Designing a nanobody against a VapC ribonuclease

The target was a bacterial PIN domain ribonuclease of the VapC toxin family: MRYLLDTDTCIYLIKKQSPEIIEHFKSHKISAVAVSIISYFELEYGVRNSDSVRQNKAALNKFIDSIHLIGMDRLAADSSALIRAELKKKGTSIGPYDTFIAGIALSQNLILVSNNIREFERVEGLKIENWLE

The starting nanobody, numbered sequentially rather than by an antibody scheme, was: QVQLVEYGGGSVQAGGYLRLSCVASGSDIGFYDMGWYRQAPGKERELVASITITGNTNYADSVKGRFTISRDNAKNTVYLQMNSLKPEDTAVYYCAAEDILEPGYLYWGQGTQVTVSS

The predicted pose of the binder on its target:
């Protein structure tokens, strides 16, 4: 397991909105790619808040049931707390859900896949790839 | 696009066995749920067996205990082991693939004939 997808990258994949992201995703073994429980929460909320709940839930379930889902453990919580504290001291805080996703990625030495480079590059030691390029 | 080619069809007497292979190209089957379907003359195409990317299998009642689906992702190949064959198993057998990003859409092979004589 090598990559953690952020929420927006999952949306691009499920809705097939970027040939570049699909090509990158399929260039790896599916076992090398994971999604955090935080991103699942955001995706499920988006489905429940959508105009086409039944169709969108089917698409989400097909995707999520096929990919590794990583929970929030004590090591991820410790990393997330450190990230939040360090960024607060610098005055460069990021969103609370992004902080948890970054903490999960750091705690398991995963590469975060995100197009939100400006926010996540504030996190020291976080490896980031943008599959939109 | 995934392309599928079936091998291993043929004629066999009742009680015999055959092993079908489905070789994929153009995509890694690690991103696909895979299945075998069959169509006898004058009948609708029916699911015989399926296997998800996580290895979960499902079988039609008419073949349970006799047929086994398996996948070898390293060889980009799906198999159907068909034991204790009956004349009722006579059909064209089709390999099918469902991309996890395209739920509900199936890619099909050209099919291979299986004929079971009494």
């Amino acid at each position: 397991m090598r990559y953690l997808l952020d929420t927006d990258t999952c949306i691009y994949l499920i809705k097939k909105q970027s040939p570049e992201i699909i090509e990158h995703f399929k260039s790896h073994k599916i076992s090398a790619v994971a999604v955090s429980i935080i991103s699942y929460f955001e995706l499920e909320y988006g489905v429940r808040n959508s105009d086409s709940v039944r169709q969108n839930k089917a698409a989400l379930n097909k995707f999520i049931d096929s990919i590794h889902l990583i929970g929030m453990d004590r090591l991820a919580a410790d990393s997330s707390a450190l990230i939040r504290a360090e960024l607060k001291k610098k005055g460069t805080s990021i969103g609370p859900y992004d902080t948890f996703i970054a903490g999960i990625a750091l705690s398991q030495n995963l590469i975060l896949v995100s197009n939100n480079i400006r926010e996540f590059e504030r996190v020291e030691g976080l490896k980031i790839e943008n599959w939109l390029e | 696009q995934v392309q599928l080619v079936e091998y291993g069809g043929g004629s066999v007497q009742a009680g015999g066995y055959l092993r079908l292979s489905c070789v994929a190209s153009g995509s890694d089957i690690g991103f696909y749920d895979m299945g075998w379907y069959r169509q006898a003359p004058g009948k609708e195409r029916e699911l015989v067996a399926s296997i998800t990317i996580t290895g979960n299998t499902n079988y039609a009642d008419s073949v349970k205990g006799r047929f086994t689906i398996s996948r070898d992702n390293a060889k980009n190949t799906v198999y159907l082991q068909m034991n204790s064959l009956k004349p009722e198993d006579t059909a064209v057998y089709y390999c099918a693939a469902e991309d996890i990003l395209e739920p509900g859409y199936l890619y099909w092979g050209q099919g291979t004939q299986v004929t079971v004589s009494s």

Every structure and binding outcome here came from computation, not from experiment.

The first variant was I53Q+E98D. Binder Ile53, in CDR2, lay against target Ile30, while binder Glu98, in CDR3, formed a salt bridge with target Lys62. With these mutations in place, predicted binding was weaker than for the starting design, which remained the reference, the best design so far. No reliable pose emerged. Glutamine may have suited a hydrophobic neighbour poorly, or aspartate may have been too short to reach the lysine.

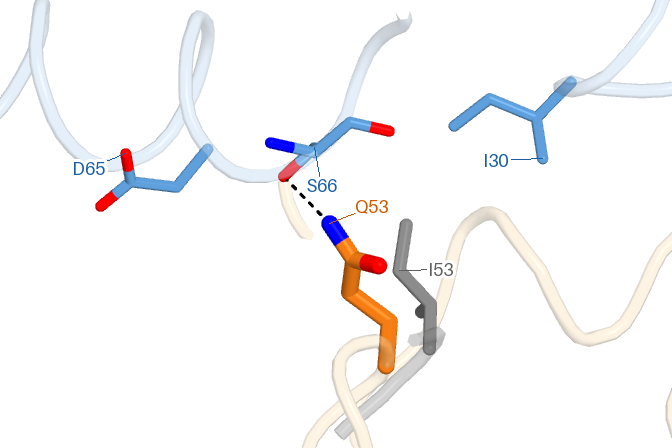
I53Q is shown with the old side chain gray, the new one orange, and target Ile30, Asp65 and Ser66 blue. Only one of the repeated predictions is pictured each time, with dashes for its possible hydrogen bonds; the discussion ignores those that don't recur across predictions.

T54R changed a CDR2 threonine that only grazed target Asp65. After this mutation, predicted affinity was higher, and the variant became the reference. The arginine rested against target Ser66, and binder Ile100 gained contact with target Phe63. The longer side chain probably reached surface that threonine could not.

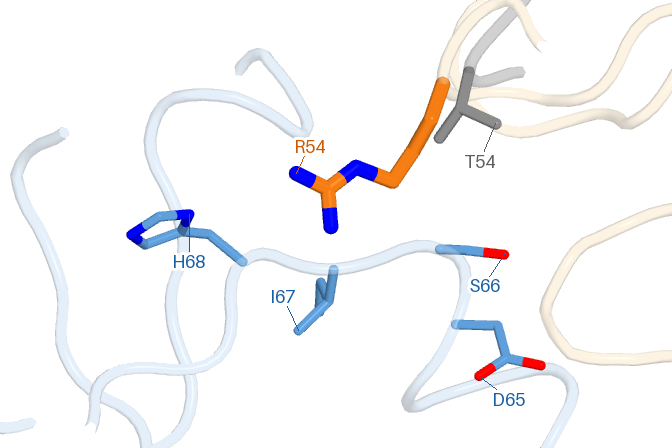
T54R is shown beside target Asp65, Ser66, Ile67 and His68.

I53F+L101V altered binder Ile53, which touched target Ile30 and Ser66, and CDR3 Leu101, which sat among target Leu13, Ile22, Phe25 and Phe63. Modelled binding afterwards was far weaker, and the pair was dropped. The binder could not be placed with confidence. Valine may have underfilled the hydrophobic patch, or phenylalanine may have crowded its neighbours.

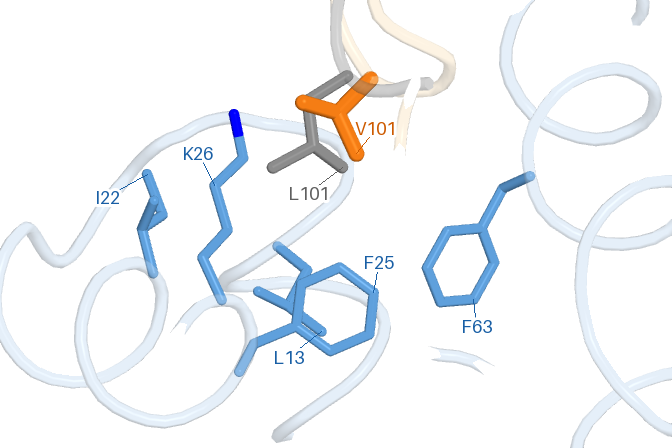
L101V is overlaid on the earlier pose, among target Leu13, Ile22, Phe25 and Phe63.

In D28N+T57I+N58K+I100M, only CDR3 Ile100 had steady contacts beforehand, with target Phe25, Phe63 and Ser66. Introducing the set brought an improvement in predicted binding, and all four mutations were carried forward. Binder Met100 kept those contacts and added target Ile30, while binder Arg54 gained a hydrogen bond to target His68. The other new residues, in CDR1 and CDR2, still made no lasting contact. Flexible, unbranched methionine plausibly fitted the patch better, although its contribution was not isolated.

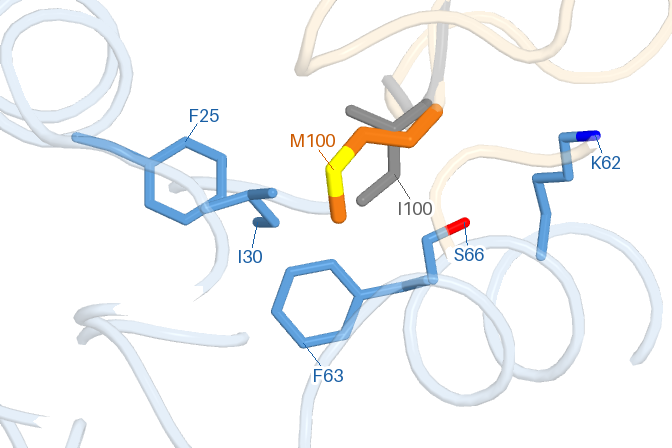
I100M is shown with target Phe25, Ile30, Phe63 and Ser66.

E98H+P103A changed two CDR3 residues: Glu98, salt-bridged to target Lys62, and Pro103, lying against target Ala59 and Lys62. As a result, predicted affinity fell, and the reference stood. Histidine touched the lysine without a salt bridge, and alanine only brushed target Ala59. Binder Leu101 gained a backbone hydrogen bond to target Lys16, but binder Ile53 lost contact with target Ser66. The lost charge pairing and packing probably outweighed the gain.

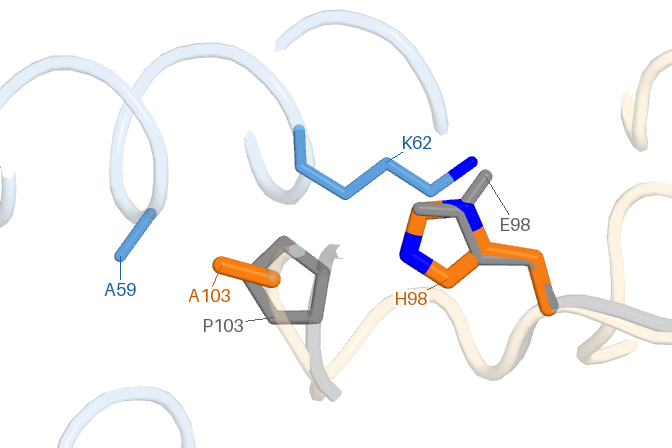
E98H and P103A are shown beside target Ala59 and Lys62.

Next came I53F+R54S+D99E+P103S. In CDR2, Ile53 touched target Ile30 and Ser66, and Arg54 hydrogen-bonded to target His68 and the backbone of target Ile67. In CDR3, Asp99 formed a salt bridge with target Lys26, and Pro103 met target Ala59 and Lys62. The predicted consequence was greatly weakened binding, so none was kept. With several contacts disturbed and no trustworthy pose, the loss could not be assigned to one mutation.

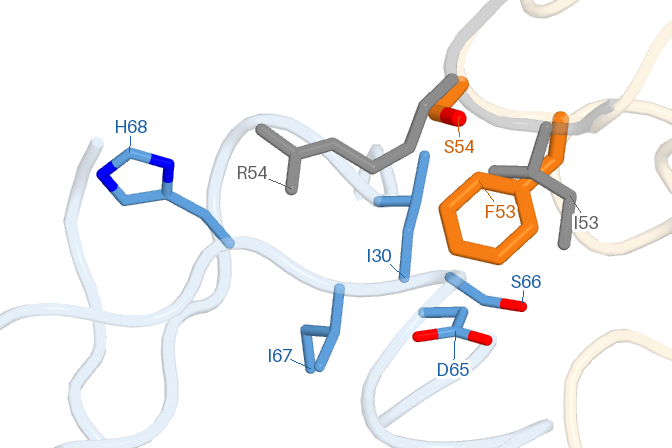
R54S and I53F are overlaid on the earlier pose, near target Ile30, Ser66, Ile67 and His68.

D99K reversed the charge of the CDR3 aspartate paired with target Lys26. With it in place, computed binding was far weaker than for the reference, which was retained. No dependable pose was found, but the likely reason was simple: an attraction had been replaced by repulsion between lysines. As a lone mutation, it showed that this position mattered in its own right.

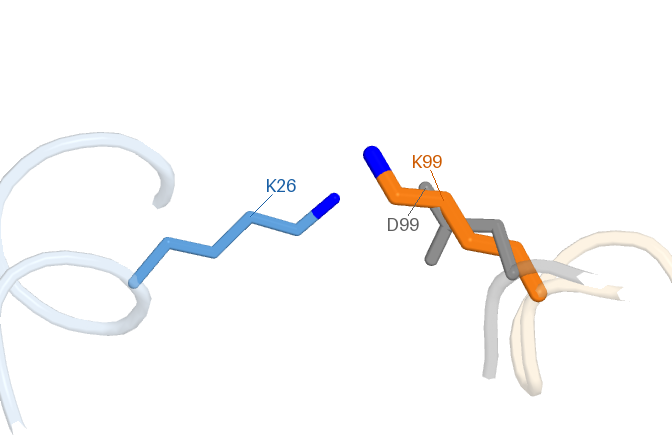
D99K is overlaid on the earlier pose, beside target Lys26.

F31R+R54F replaced CDR1 Phe31, which lay against target Phe25, Lys26 and Ile30, and binder Arg54, which engaged target Ser66 through His68. After these mutations, expected affinity was much lower, and both were discarded. The model gave no convincing complex. A charge on a largely hydrophobic patch could have been costly, as could a ring unable to make arginine's hydrogen bonds.

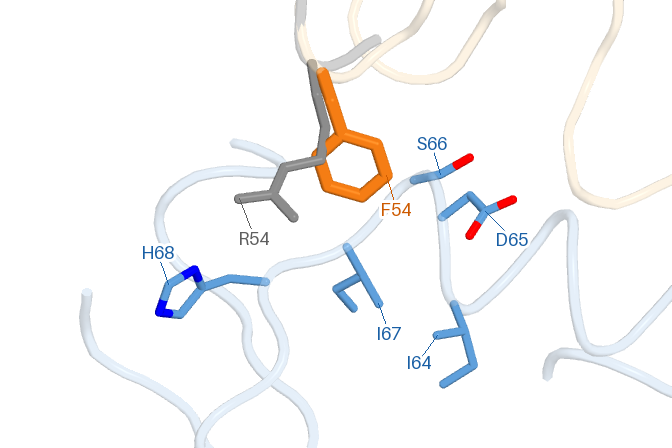
R54F is overlaid on the earlier pose, along target Ile64 through His68.

E98W put tryptophan in place of the CDR3 glutamate that lay alongside target Lys62 and paired with its charge. Predicted binding afterwards was weaker, leaving the reference unchanged. Despite its size, the tryptophan hardly touched the lysine. Together with the aspartate and histidine variants, this suggested that the position needed both negative charge and glutamate's reach.

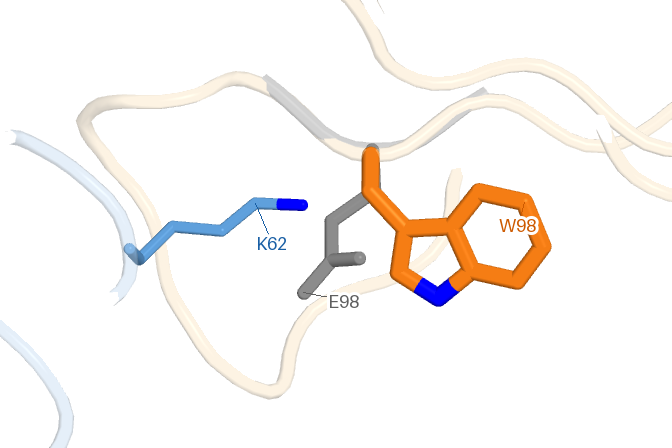
E98W is shown beside target Lys62.

G30E+Y105L changed CDR1 Gly30, which skimmed target Ile30, and CDR3 Tyr105, which had no persistent contact. Introducing the pair improved modelled binding and gave a new reference. Binder Glu30 settled against target Lys29 and Ile30, and binder Arg54 added packing against target His68, while binder Leu105 remained unengaged. A side chain at binder position 30 probably extended the interface. The nearby lysine may have favored an acid, but no salt bridge was seen, and neither mutation was tested alone.

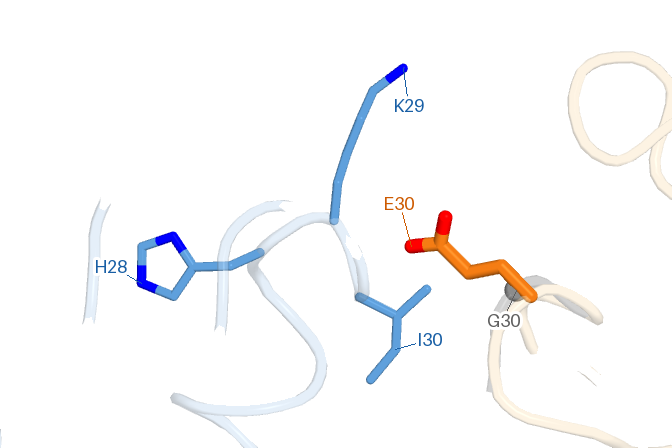
G30E is shown with target His28, Lys29 and Ile30.

R54S+N56F+I57T+M100L altered binder Arg54, on target Ser66 through His68, and binder Met100, on target Phe25, Ile30, Phe63 and Ser66, plus two CDR2 residues without steady contacts. As a result, much predicted affinity was lost, and the set was rejected. Serine hydrogen-bonded to the backbone of target Asp65 but kept none of arginine's contacts, and leucine missed target Ile30. Binder positions 56 and 57 stayed unengaged. Shorter reach at positions 54 and 100 was a plausible cause.

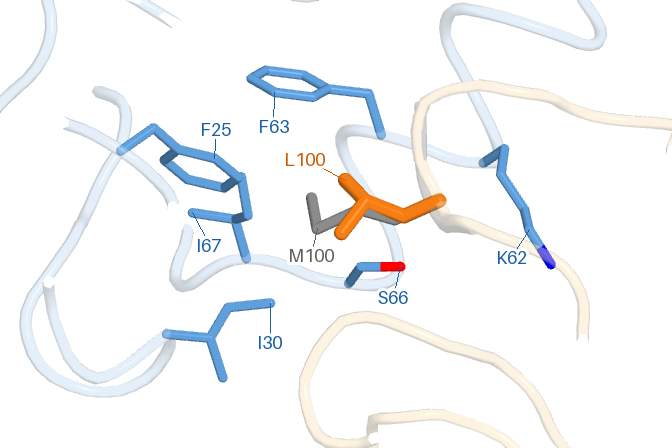
M100L is shown among target Phe25, Ile30, Phe63 and Ser66.

F31S+D99Y replaced the binder ring resting on target Phe25, Lys26 and Ile30, along with the acid paired with that same lysine. The computed consequence was sharply weakened binding, and the reference held. The variant's placement was too uncertain to read contacts from. Serine presumably covered little of the patch, and tyrosine could not supply a salt bridge.

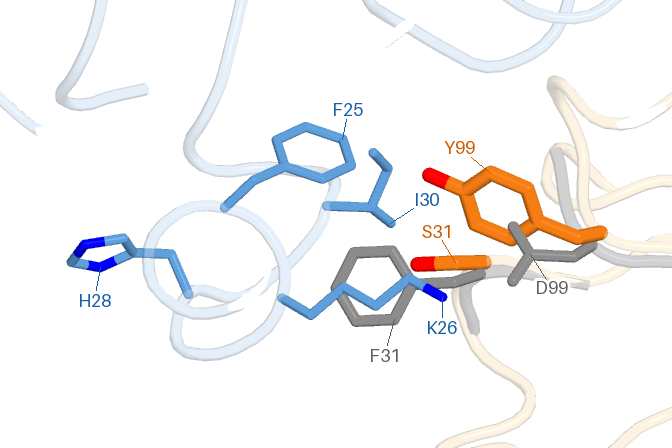
D99Y and F31S are overlaid on the earlier pose, near target Phe25, Lys26 and Ile30.

E30G+R54S removed the binder side chain touching target Lys29 and Ile30 and shortened the one reaching target Ser66 through His68. With both in place, predicted binding was weaker than for the reference, and neither was kept. Glycine made only glancing contact with target Ile30, and serine again bonded to the backbone of target Asp65. That bond apparently did not make up for the contacts surrendered.

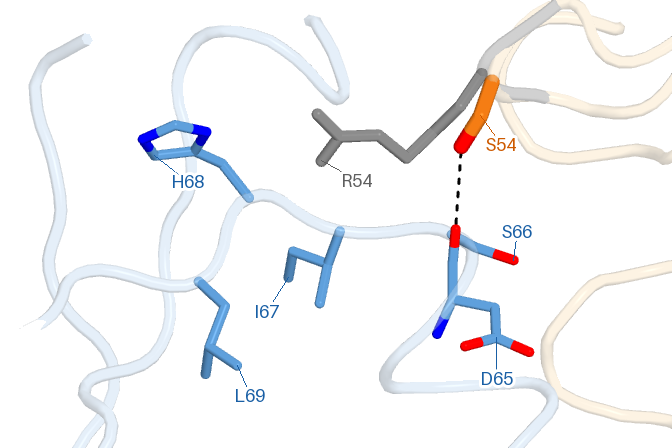
R54S is shown along target Asp65 through Leu69.

E30G+R54S+M100I+P103V repeated that pair and also changed binder Met100, on target Phe25, Ile30, Phe63 and Ser66, and binder Pro103, on target Ala59 and Lys62. Afterwards, modelled affinity was far lower, so the reference stayed. Glycine and serine behaved as before, isoleucine fell short of target Ile30, and valine touched target Ala58 and Lys62. The steeper drop than with the pair alone suggested that methionine, proline or both contributed to the fit.

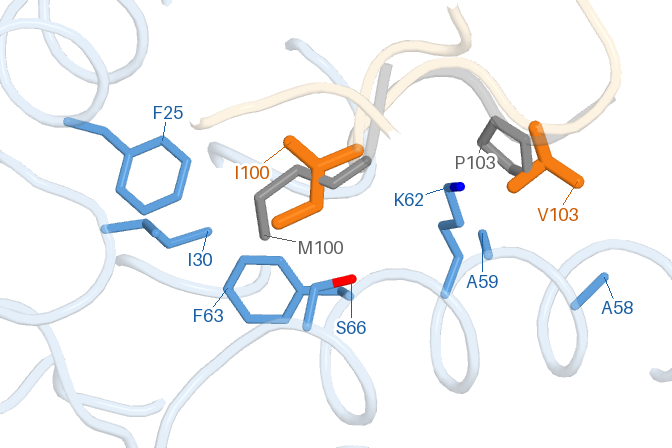
M100I and P103V are shown with target Phe25, Ile30, Ala58, Ala59, Lys62 and Phe63.

D33I+P103L changed CDR1 Asp33, salt-bridged to target Lys62, and binder Pro103, against target Ala59 and Lys62. Predicted binding after these mutations was much weaker, and they were set aside. Isoleucine touched the lysine without pairing its charge, and leucine shifted to target Ala58. Binder Asp99 and Glu102 gained backbone hydrogen bonds to target Lys62, but binder Arg54 lost its hold on target His68. The new bonds seemed a poor exchange for the salt bridge and the other lost contacts.

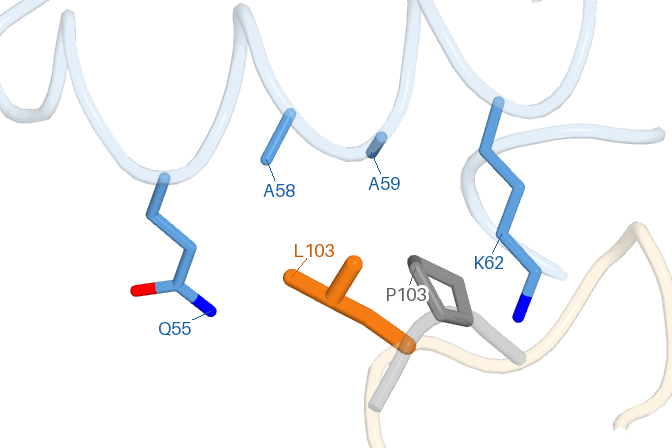
P103L is shown near target Gln55, Ala58, Ala59 and Lys62.

F31T+D33E+R54F+D99G altered the binder's ring on target Phe25, Lys26 and Ile30, its arginine at target Ser66 through His68, and its aspartates paired with target Lys62 and Lys26. Introducing them produced a large decline in computed binding, and none was retained. No credible pose resulted. D33E preserved the charge, so it might have been tolerable alone, but the other mutations obscured its effect.

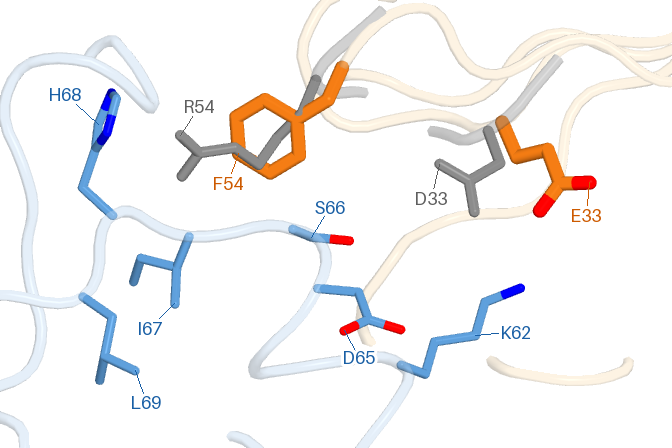
R54F and D33E are shown with target Lys62 and Asp65 through Leu69.

F31E+I53L+E98W+M100Y changed binder Phe31, Ile53 and Met100, all of which touched target Ile30, and binder Glu98, a partner of target Lys62. As a result, predicted affinity dropped steeply, and the reference was kept. The binding geometry was left unresolved. Disrupted hydrophobic packing probably added to the cost already seen for E98W.

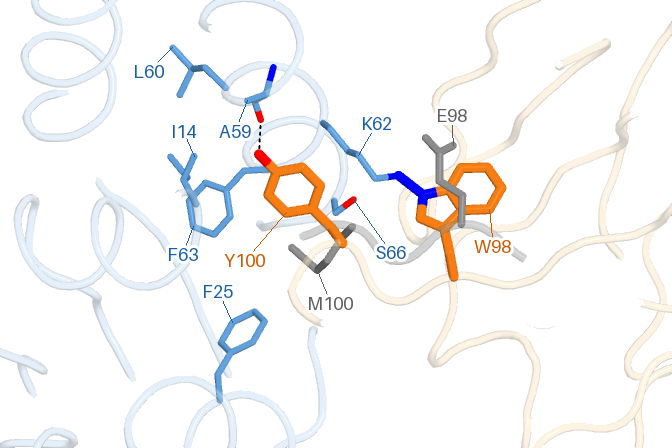
M100Y and E98W are shown with target Phe25, Lys62, Phe63 and Ser66.

F31E alone put an acid where the CDR1 ring had met target Phe25, Lys26 and Ile30. The predicted consequence was severely weakened binding, and the mutation was dropped. Again no pose could be trusted. Even with a lysine nearby, this site appeared to need nonpolar bulk, consistent with the arginine, serine and threonine variants.

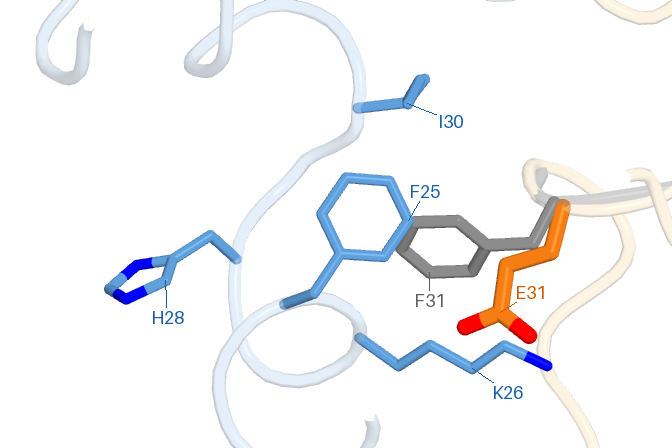
F31E is overlaid on the earlier pose, beside target Phe25, Lys26, His28 and Ile30.

The best design overall carried D28N+G30E+T54R+T57I+N58K+I100M+Y105L. It had a confidently modelled interface and was predicted to bind far better than the starting nanobody.

Its sequence was: QVQLVEYGGGSVQAGGYLRLSCVASGSNIEFYDMGWYRQAPGKERELVASITIRGNIKYADSVKGRFTISRDNAKNTVYLQMNSLKPEDTAVYYCAAEDMLEPGLLYWGQGTQVTVSS

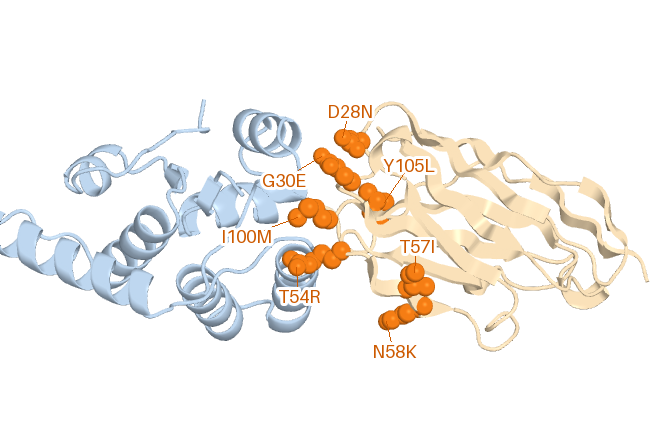
The whole final complex is shown with the target pale blue, the binder pale orange, and side chains that differ from the start as orange spheres.

Against this target, the predictions favored hydrophobic packing supported by matched charges. Binder Phe31 supplied an aromatic ring at target Phe25 and Ile30, and binder Met100 reached from target Phe63 to Ile30, which isoleucine and leucine did not. Binder Ile53, Leu101 and Pro103 added nonpolar contact, though they, like Met100, were tested only in combinations. Acids were favored opposite the target's lysines: binder Asp99 for target Lys26, and binder Asp33 and Glu98 for target Lys62. Long polar side chains extended the interface, most clearly binder Arg54 along target Ser66 through His68, and more tentatively binder Glu30 at target Lys29 and Ile30.

The predictions argued against polar or charged residues at binder position 31, against neutralizing or reversing the salt-bridging acids, and against combinations that shortened the reach of binder positions 54, 100 or 101.